# Mutations in a minibinder designed against TonB

The target is the energy transducer TonB from Bacteroidota.

Target sequence: MKMKRFWLLGAAFMLLAALPLSAQKEAAKLEKMPEYPGGFEALAKYMSATVKYPDAAVKEKAEGTIMVKFTVEADGSLSNFYTVNEGKPERPDFVLEAVRVAKGMPKWTPAQASGKAVKCEMVLPVKFKLGTP

Starting binder sequence: SEEEEEFEALLEYLKTAPISALRRQMMQTAMQMFAYRNPPLPGVRMDPEDRRDYERLVRQMRRLLEVARERDPELARRYAGIFEAIRRL

The predicted pose of the binder on its target:
Amino acid sequence: MKMKRFWLLGAAFMLLAALPLSAQKEAAKLEKMPEYPGGFEALAKYMSATVKYPDAAVKEKAEGTIMVKFTVEADGSLSNFYTVNEGKPERPDFVLEAVRVAKGMPKWTPAQASGKAVKCEMVLPVKFKLGTP
Amino acid sequence: SEEEEEFEALLEYLKTAPISALRRQMMQTAMQMFAYRNPPLPGVRMDPEDRRDYERLVRQMRRLLEVARERDPELARRYAGIFEAIRRL
Repeated sequence: MKMKRFWLLGAAFMLLAALPLSAQKEAAKLEKMPEYPGGFEALAKYMSATVKYPDAAVKEKAEGTIMVKFTVEADGSLSNFYTVNEGKPERPDFVLEAVRVAKGMPKWTPAQASGKAVKCEMVLPVKFKLGTP
Repeated sequence: SEEEEEFEALLEYLKTAPISALRRQMMQTAMQMFAYRNPPLPGVRMDPEDRRDYERLVRQMRRLLEVARERDPELARRYAGIFEAIRRL
């Protein structure tokens, strides 16, 4: 399956929503999703300053998107980093770089449920695209 | 198309699902749009295929915002701001 179909298919979102029962109960009660401090503008600045395209991937003209899953804890700390794929091998250099970038993020603002900070899983997509001049 | 039918079914579900399901879908859609708007190399433009996919996500977010405006105006206001911030990247 192409990565684009994974992103665009509603079924893919339904499958992601089929989390373990305890996670489903917490997600169903969420009043606020976790947020990068400063929002998407700050996240964009962090990504732009931090992500490096692997040299071997540039030479081979390789492209792709790595989905890094992690937990935002109730205190905002980040834990439990791993990549999500659909059984297709990912380039090790993309995986290493995407995980490095995700692990380097500052604390996030945690999710909230019933007025209390709660842990929540998030996915950071890291897109490696060379483009054309 | 099959993708349009799947999205329409998701949208119908989200009209009556728990508000947290709508919130989650809107954040996921925002993260997908963000991925297209923030490539790691400076000056990279979206190619036509990526632009078509990005524009589909933009249309889907607008549809989600319509549902949010009916169900939870504060959620809609928040994600309208997020939507515009991503589009300006």

All structures and binding outcomes described here are computed, and none comes from an experiment.

## The face of binder helix 2

The mutation p.Arg24Ser causes a large predicted loss against the starting design, which serves as the first template. Binder Arg24 only grazes target Leu16, Leu19, Ala27 and Met33, and serine stays faintly in touch with Leu16 and Met33. Such light contacts do not readily explain the size of the effect.

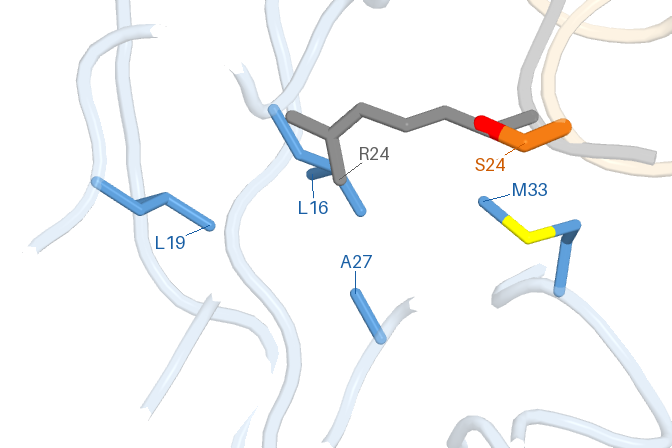
Close-up of p.Arg24Ser with target Leu16, Leu19, Ala27 and Met33, showing the old side chain in gray, the new one in orange and target residues in blue. These views use one predicted model apiece and draw its polar contacts as dashes; a bond that most other predictions lack is treated as absent in the text.

With p.Arg23Lys, predicted affinity falls sharply. Binder Arg23 hydrogen-bonds to the backbone of target Leu30 and Glu31 and lies against Glu31, Lys32 and Met33. Lysine keeps the charge and the hydrogen bonds but loses the packing, suggesting that this target loop suits arginine's broad, flat guanidinium group.

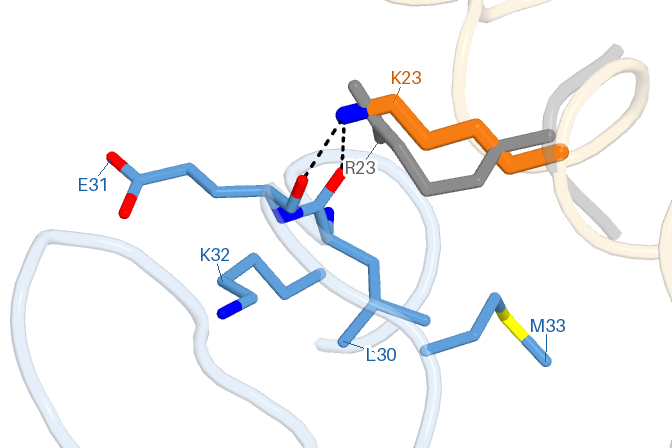
Position 23 in p.Arg23Lys, beside target Leu30, Glu31, Lys32 and Met33.

The p.Ala35Val mutant is far inferior by the score. Binder Ala35 rests on target Pro125. Valine also reaches target Lys127, but binder Met27 loses touch with target Met122. A branched side chain may be too bulky to let the helix sit closely on this strand.

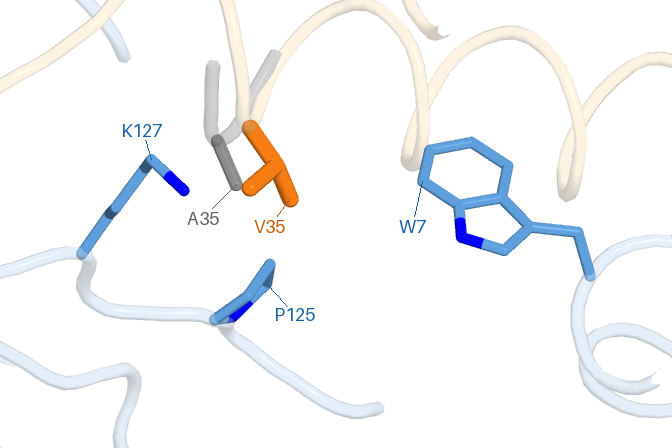
The p.Ala35Val site with target Trp7, Pro125 and Lys127.

Introducing p.Ser20Phe is expected to hurt. Binder Ser20 hydrogen-bonds to the backbone of target Ala27 and Ala28 and contacts Ala28 and Leu30. Phenylalanine lies against the two alanines without those bonds, and the binder shifts, perhaps to make room for the ring.

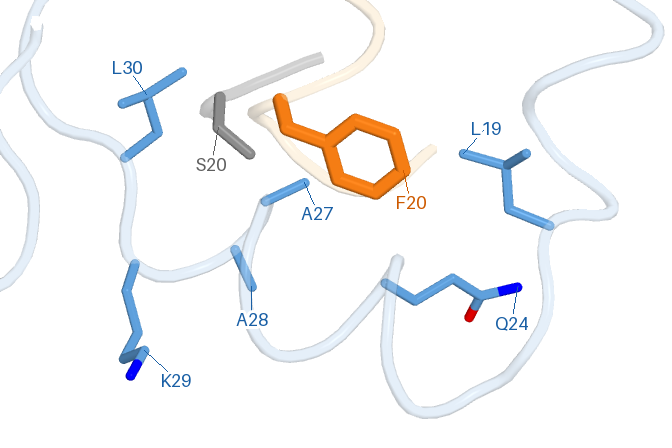
The mutation p.Ser20Phe near target Ala27, Ala28, Lys29 and Leu30.

Predicted affinity decreases with p.Ser20Leu + p.Gln25Gly + p.Arg56Tyr. Leucine trades the serine's hydrogen bonds for nonpolar contact with target Ala27 and Leu30, while binder positions 25 and 56 make no lasting contact before or after. The binder shifts again, bringing helix 1 against target Arg5, Leu9 and Phe13. Bulk at position 20 is a plausible cause, although glycine could also weaken helix 2.

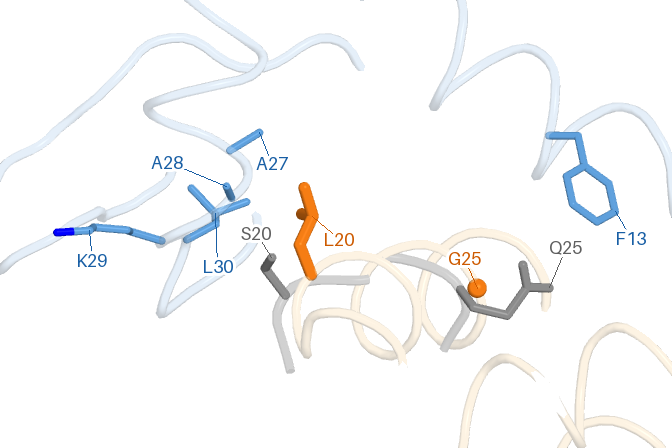
The mutations p.Ser20Leu and p.Gln25Gly, with target Phe13 and Ala27 through Leu30.

## The binder loop and both ends of helix 2

The result of p.Pro39Ser is a predicted loss. Binder Pro39 merely brushes target Lys127, as the serine does Lys129. Nearby, binder Asn38 parts from target Ala44, and binder Pro40 from target Phe128. The rigid proline may therefore hold its neighbors in place.

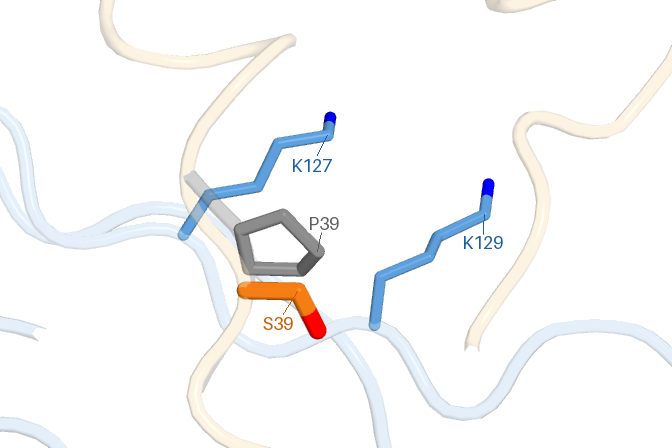
View of p.Pro39Ser with target Lys127 and Lys129.

The mutant p.Glu6Tyr + p.Asn38His + p.Arg78Pro is inferior by the score. Binder Tyr6 gains contact with target Phe13. Whereas binder Asn38 only leans on target Ala44, histidine hydrogen-bonds to the Ala44 backbone and to Ser48 and also touches Met47. Proline, however, removes the salt bridge from binder Arg78 to target Glu35 and may distort helix 4. That cost could outweigh the new contacts, but the mutations are not tested separately.

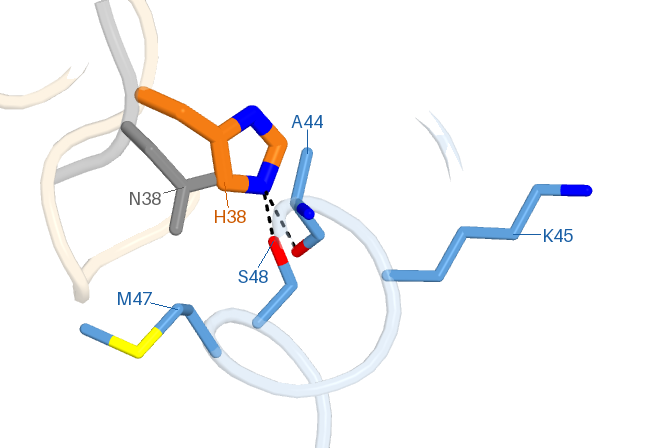
The mutation p.Asn38His among target Ala44, Lys45, Met47 and Ser48.

With p.Ser20Asp, predicted affinity is essentially unchanged, and the template stays. Aspartate gives up the serine's hydrogen bonds and only skims target Ala27 through Leu30, while binder Asp53 gains a salt bridge to target Arg5. Those hydrogen bonds thus seem dispensable, and the trouble with phenylalanine and leucine is more likely their nonpolar bulk.

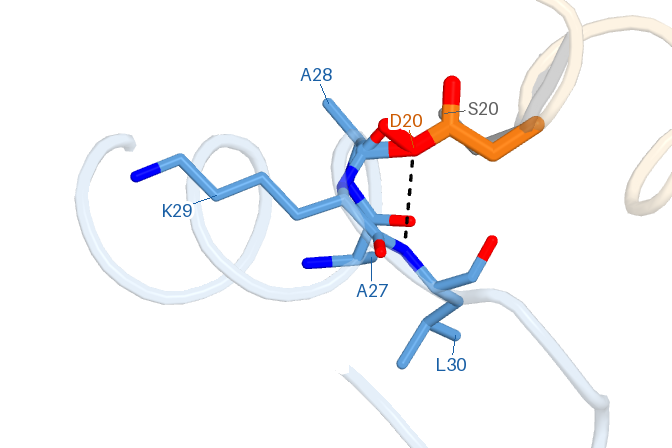
View of p.Ser20Asp beside target Ala27, Ala28, Lys29 and Leu30.

Combining p.Met31Leu + p.Pro40Ser + p.Asp47Leu is expected to hurt badly. In the template, binder Met31 nestles against target Phe40, Leu124 and Pro125, binder Pro40 meets target Val51, Tyr53 and Phe128, and binder Asp47 pairs with target Lys129. The mutant cannot be placed reliably on the target, so its contacts are unknown and no single mutation can be blamed.

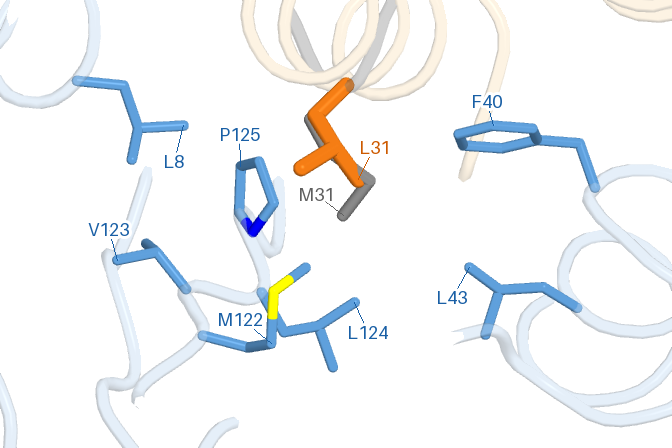
The p.Met31Leu site with target Phe40, Leu43 and Met122 through Pro125.

For p.Tyr36Asn, predicted affinity drops steeply. The ring of binder Tyr36 lies against target Lys127, and asparagine offers a hydrogen bond instead. The binder shifts, and its loop loses contacts with target Tyr53, Phe128 and Leu130. An aromatic surface along the lysine appears to steady this region better than a small polar group.

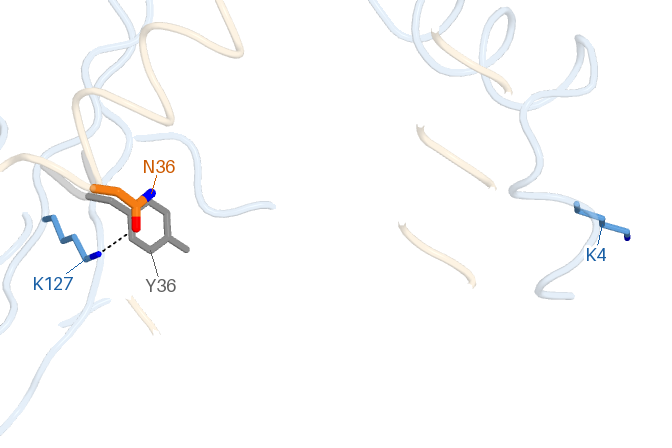
The mutation p.Tyr36Asn with target Lys4 and Lys127.

The mutation p.Pro40Ala gives a predicted gain and is carried into the new template. Alanine keeps the proline's contacts with target Val51 and Phe128, gives up Tyr53, and forms a backbone-to-backbone hydrogen bond with Lys127. Unlike proline, alanine has a backbone NH to donate, which probably helps the loop pair with the target strand. Binder Asn38 also gains a hydrogen bond to target Ser48.

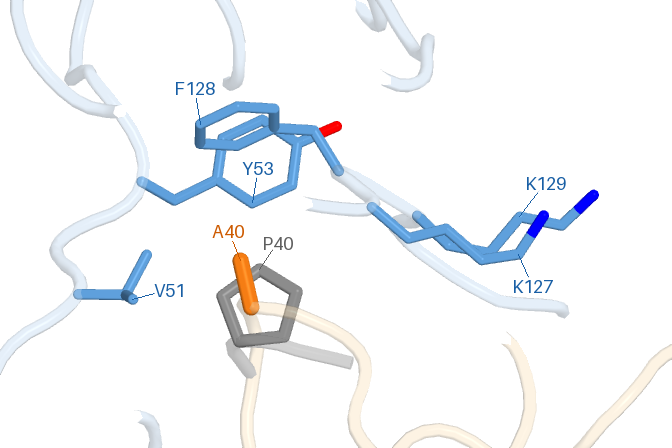
Position 40 in p.Pro40Ala, with target Val51, Tyr53, Lys127, Phe128 and Lys129.

## The flanks of the interface

Against this template, p.Tyr13Phe + p.Asp50Glu + p.Leu89Arg brings a large predicted loss. Binder Phe13 newly touches target Leu16, Glu50 retains the salt bridges to target Lys127 and Lys129, and Arg89 still meets target Ala44. Yet the binder shifts, losing the hydrogen bonds from its Asn38 to target Ser48 and from its Arg24 to the target Ala27 backbone. The contacts do not reveal which mutation is responsible.

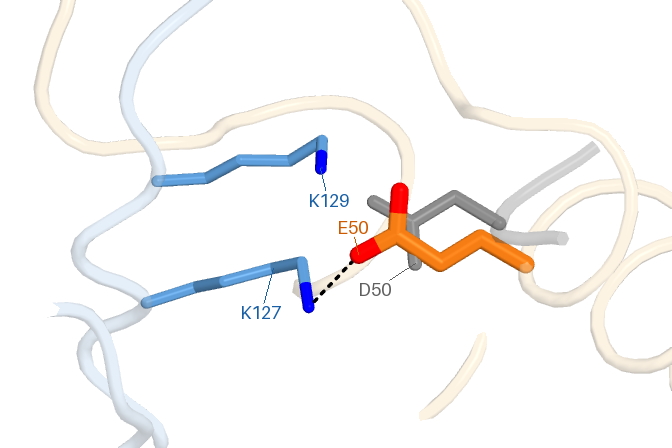
The mutation p.Asp50Glu next to target Lys127 and Lys129.

Predicted affinity falls with p.Gln28Val. Binder Gln28 touches target Gly10, whereas valine finds no stable partner, and binder Arg24 loses its hold on target Ala27 and Met33. Valine's branching close to the backbone is poorly suited to helices and may unsettle helix 2.

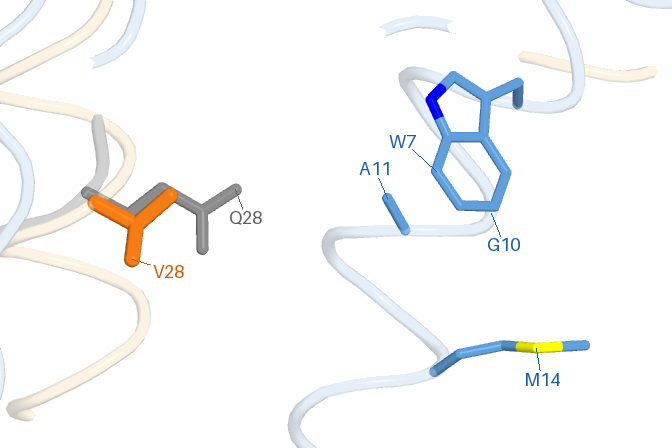
View of p.Gln28Val with target Trp7, Gly10, Ala11 and Met14.

The p.Arg78Tyr mutant proves inferior by the score. Binder Arg78 forms a salt bridge with target Glu35, although it lies near the like-charged Lys32. Tyrosine touches and hydrogen-bonds to Glu35 but carries no charge. As in the earlier mutant containing Pro78, the ion pair seems to be missed.

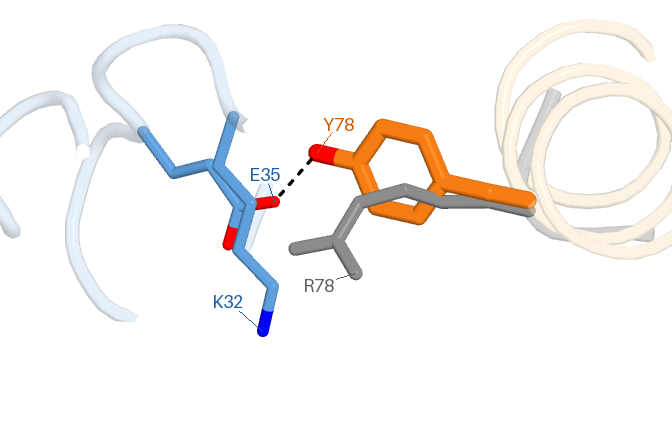
The p.Arg78Tyr site with target Lys32 and Glu35.

Predicted affinity rises with p.Glu4Asp + p.Leu41Ile + p.Ala85Thr, and all three mutations enter the template. Binder position 4 has no persistent contact as either acid, and Ile41 keeps the leucine's contacts with target Tyr53 and Leu130. Binder Thr85 reaches target Glu41, which alanine does not, and binder Glu3 trades target Lys4 for Leu9. The added contact or a better isoleucine fit could contribute, but neither is isolated.

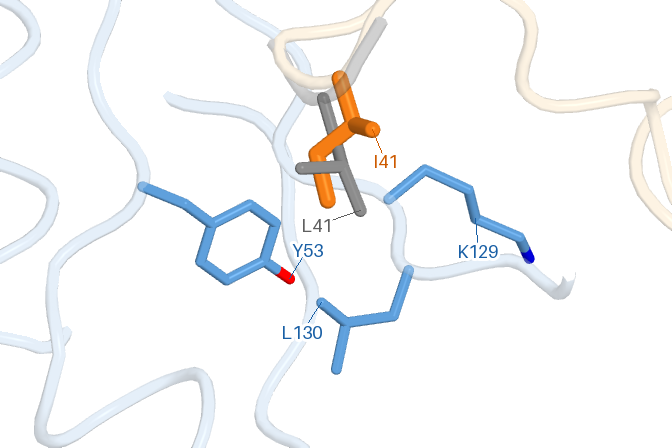
The mutation p.Leu41Ile beside target Tyr53, Lys129 and Leu130.

The mutant p.Glu5Arg + p.Gln28Ala + p.Arg63Ala is about level by the score and is not carried forward. Binder positions 5 and 63 remain out of steady contact. Alanine removes the hydrogen bond from binder Gln28 to the target Leu8 backbone, along with its contact with Ala12. Unless the other mutations compensate, these contacts matter little, which fits the idea that valine's shape explains the earlier loss.

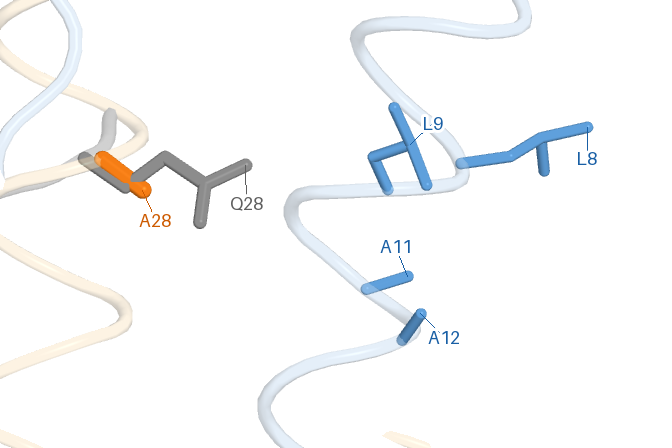
View of p.Gln28Ala with target Leu8, Leu9, Ala11 and Ala12.

With p.Ile82Lys, predicted affinity holds roughly steady, and the template is unchanged. Lysine preserves the isoleucine's contact with target Phe40, presumably through its hydrocarbon stem, and adds a salt bridge to target Glu35. Binder Arg78 already pairs with that glutamate, so a second positive charge may add little.

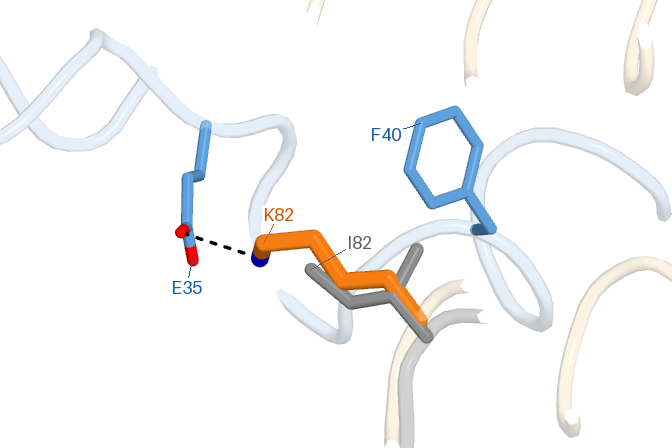
The mutation p.Ile82Lys with target Glu35 and Phe40.

## The complete interface

The best design carries p.Glu4Asp + p.Pro40Ala + p.Leu41Ile + p.Ala85Thr. It is far superior to the starting design by the score, and its interface is predicted with confidence.

Final binder sequence: SEEDEEFEALLEYLKTAPISALRRQMMQTAMQMFAYRNPAIPGVRMDPEDRRDYERLVRQMRRLLEVARERDPELARRYAGIFETIRRL

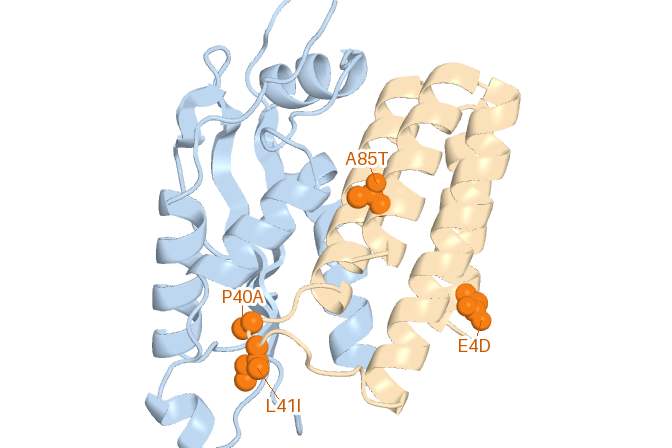
The final complex, with the target in pale blue, the binder in pale orange and side chains that differ from the start as orange spheres.

The predictions favor a nonpolar core in which binder Met27, Ala30, Met31, Phe34, Ile82 and Ile86 surround target Phe40, though most of these are not probed individually and position 82 tolerates lysine. Along helix 2, they favor a small polar residue at 20, arginine at 23 and 24, alanine at 35 and tyrosine at 36.

In the binder loop, the modelled preference is for proline at 39, alanine at 40 with its backbone bonded to target Lys127, and an aliphatic side chain at 41 against target Tyr53 and Leu130. At the edges, the best design pairs binder Asp47 and Asp50 with the target's Lys127–Lys129 stretch, and binder Arg78 with target Glu35.

The predictions argue against nonpolar bulk at binder position 20, valine at 28 or 35, lysine at 23, serine at 24 or 39, asparagine at 36 and loss of the positive charge at 78.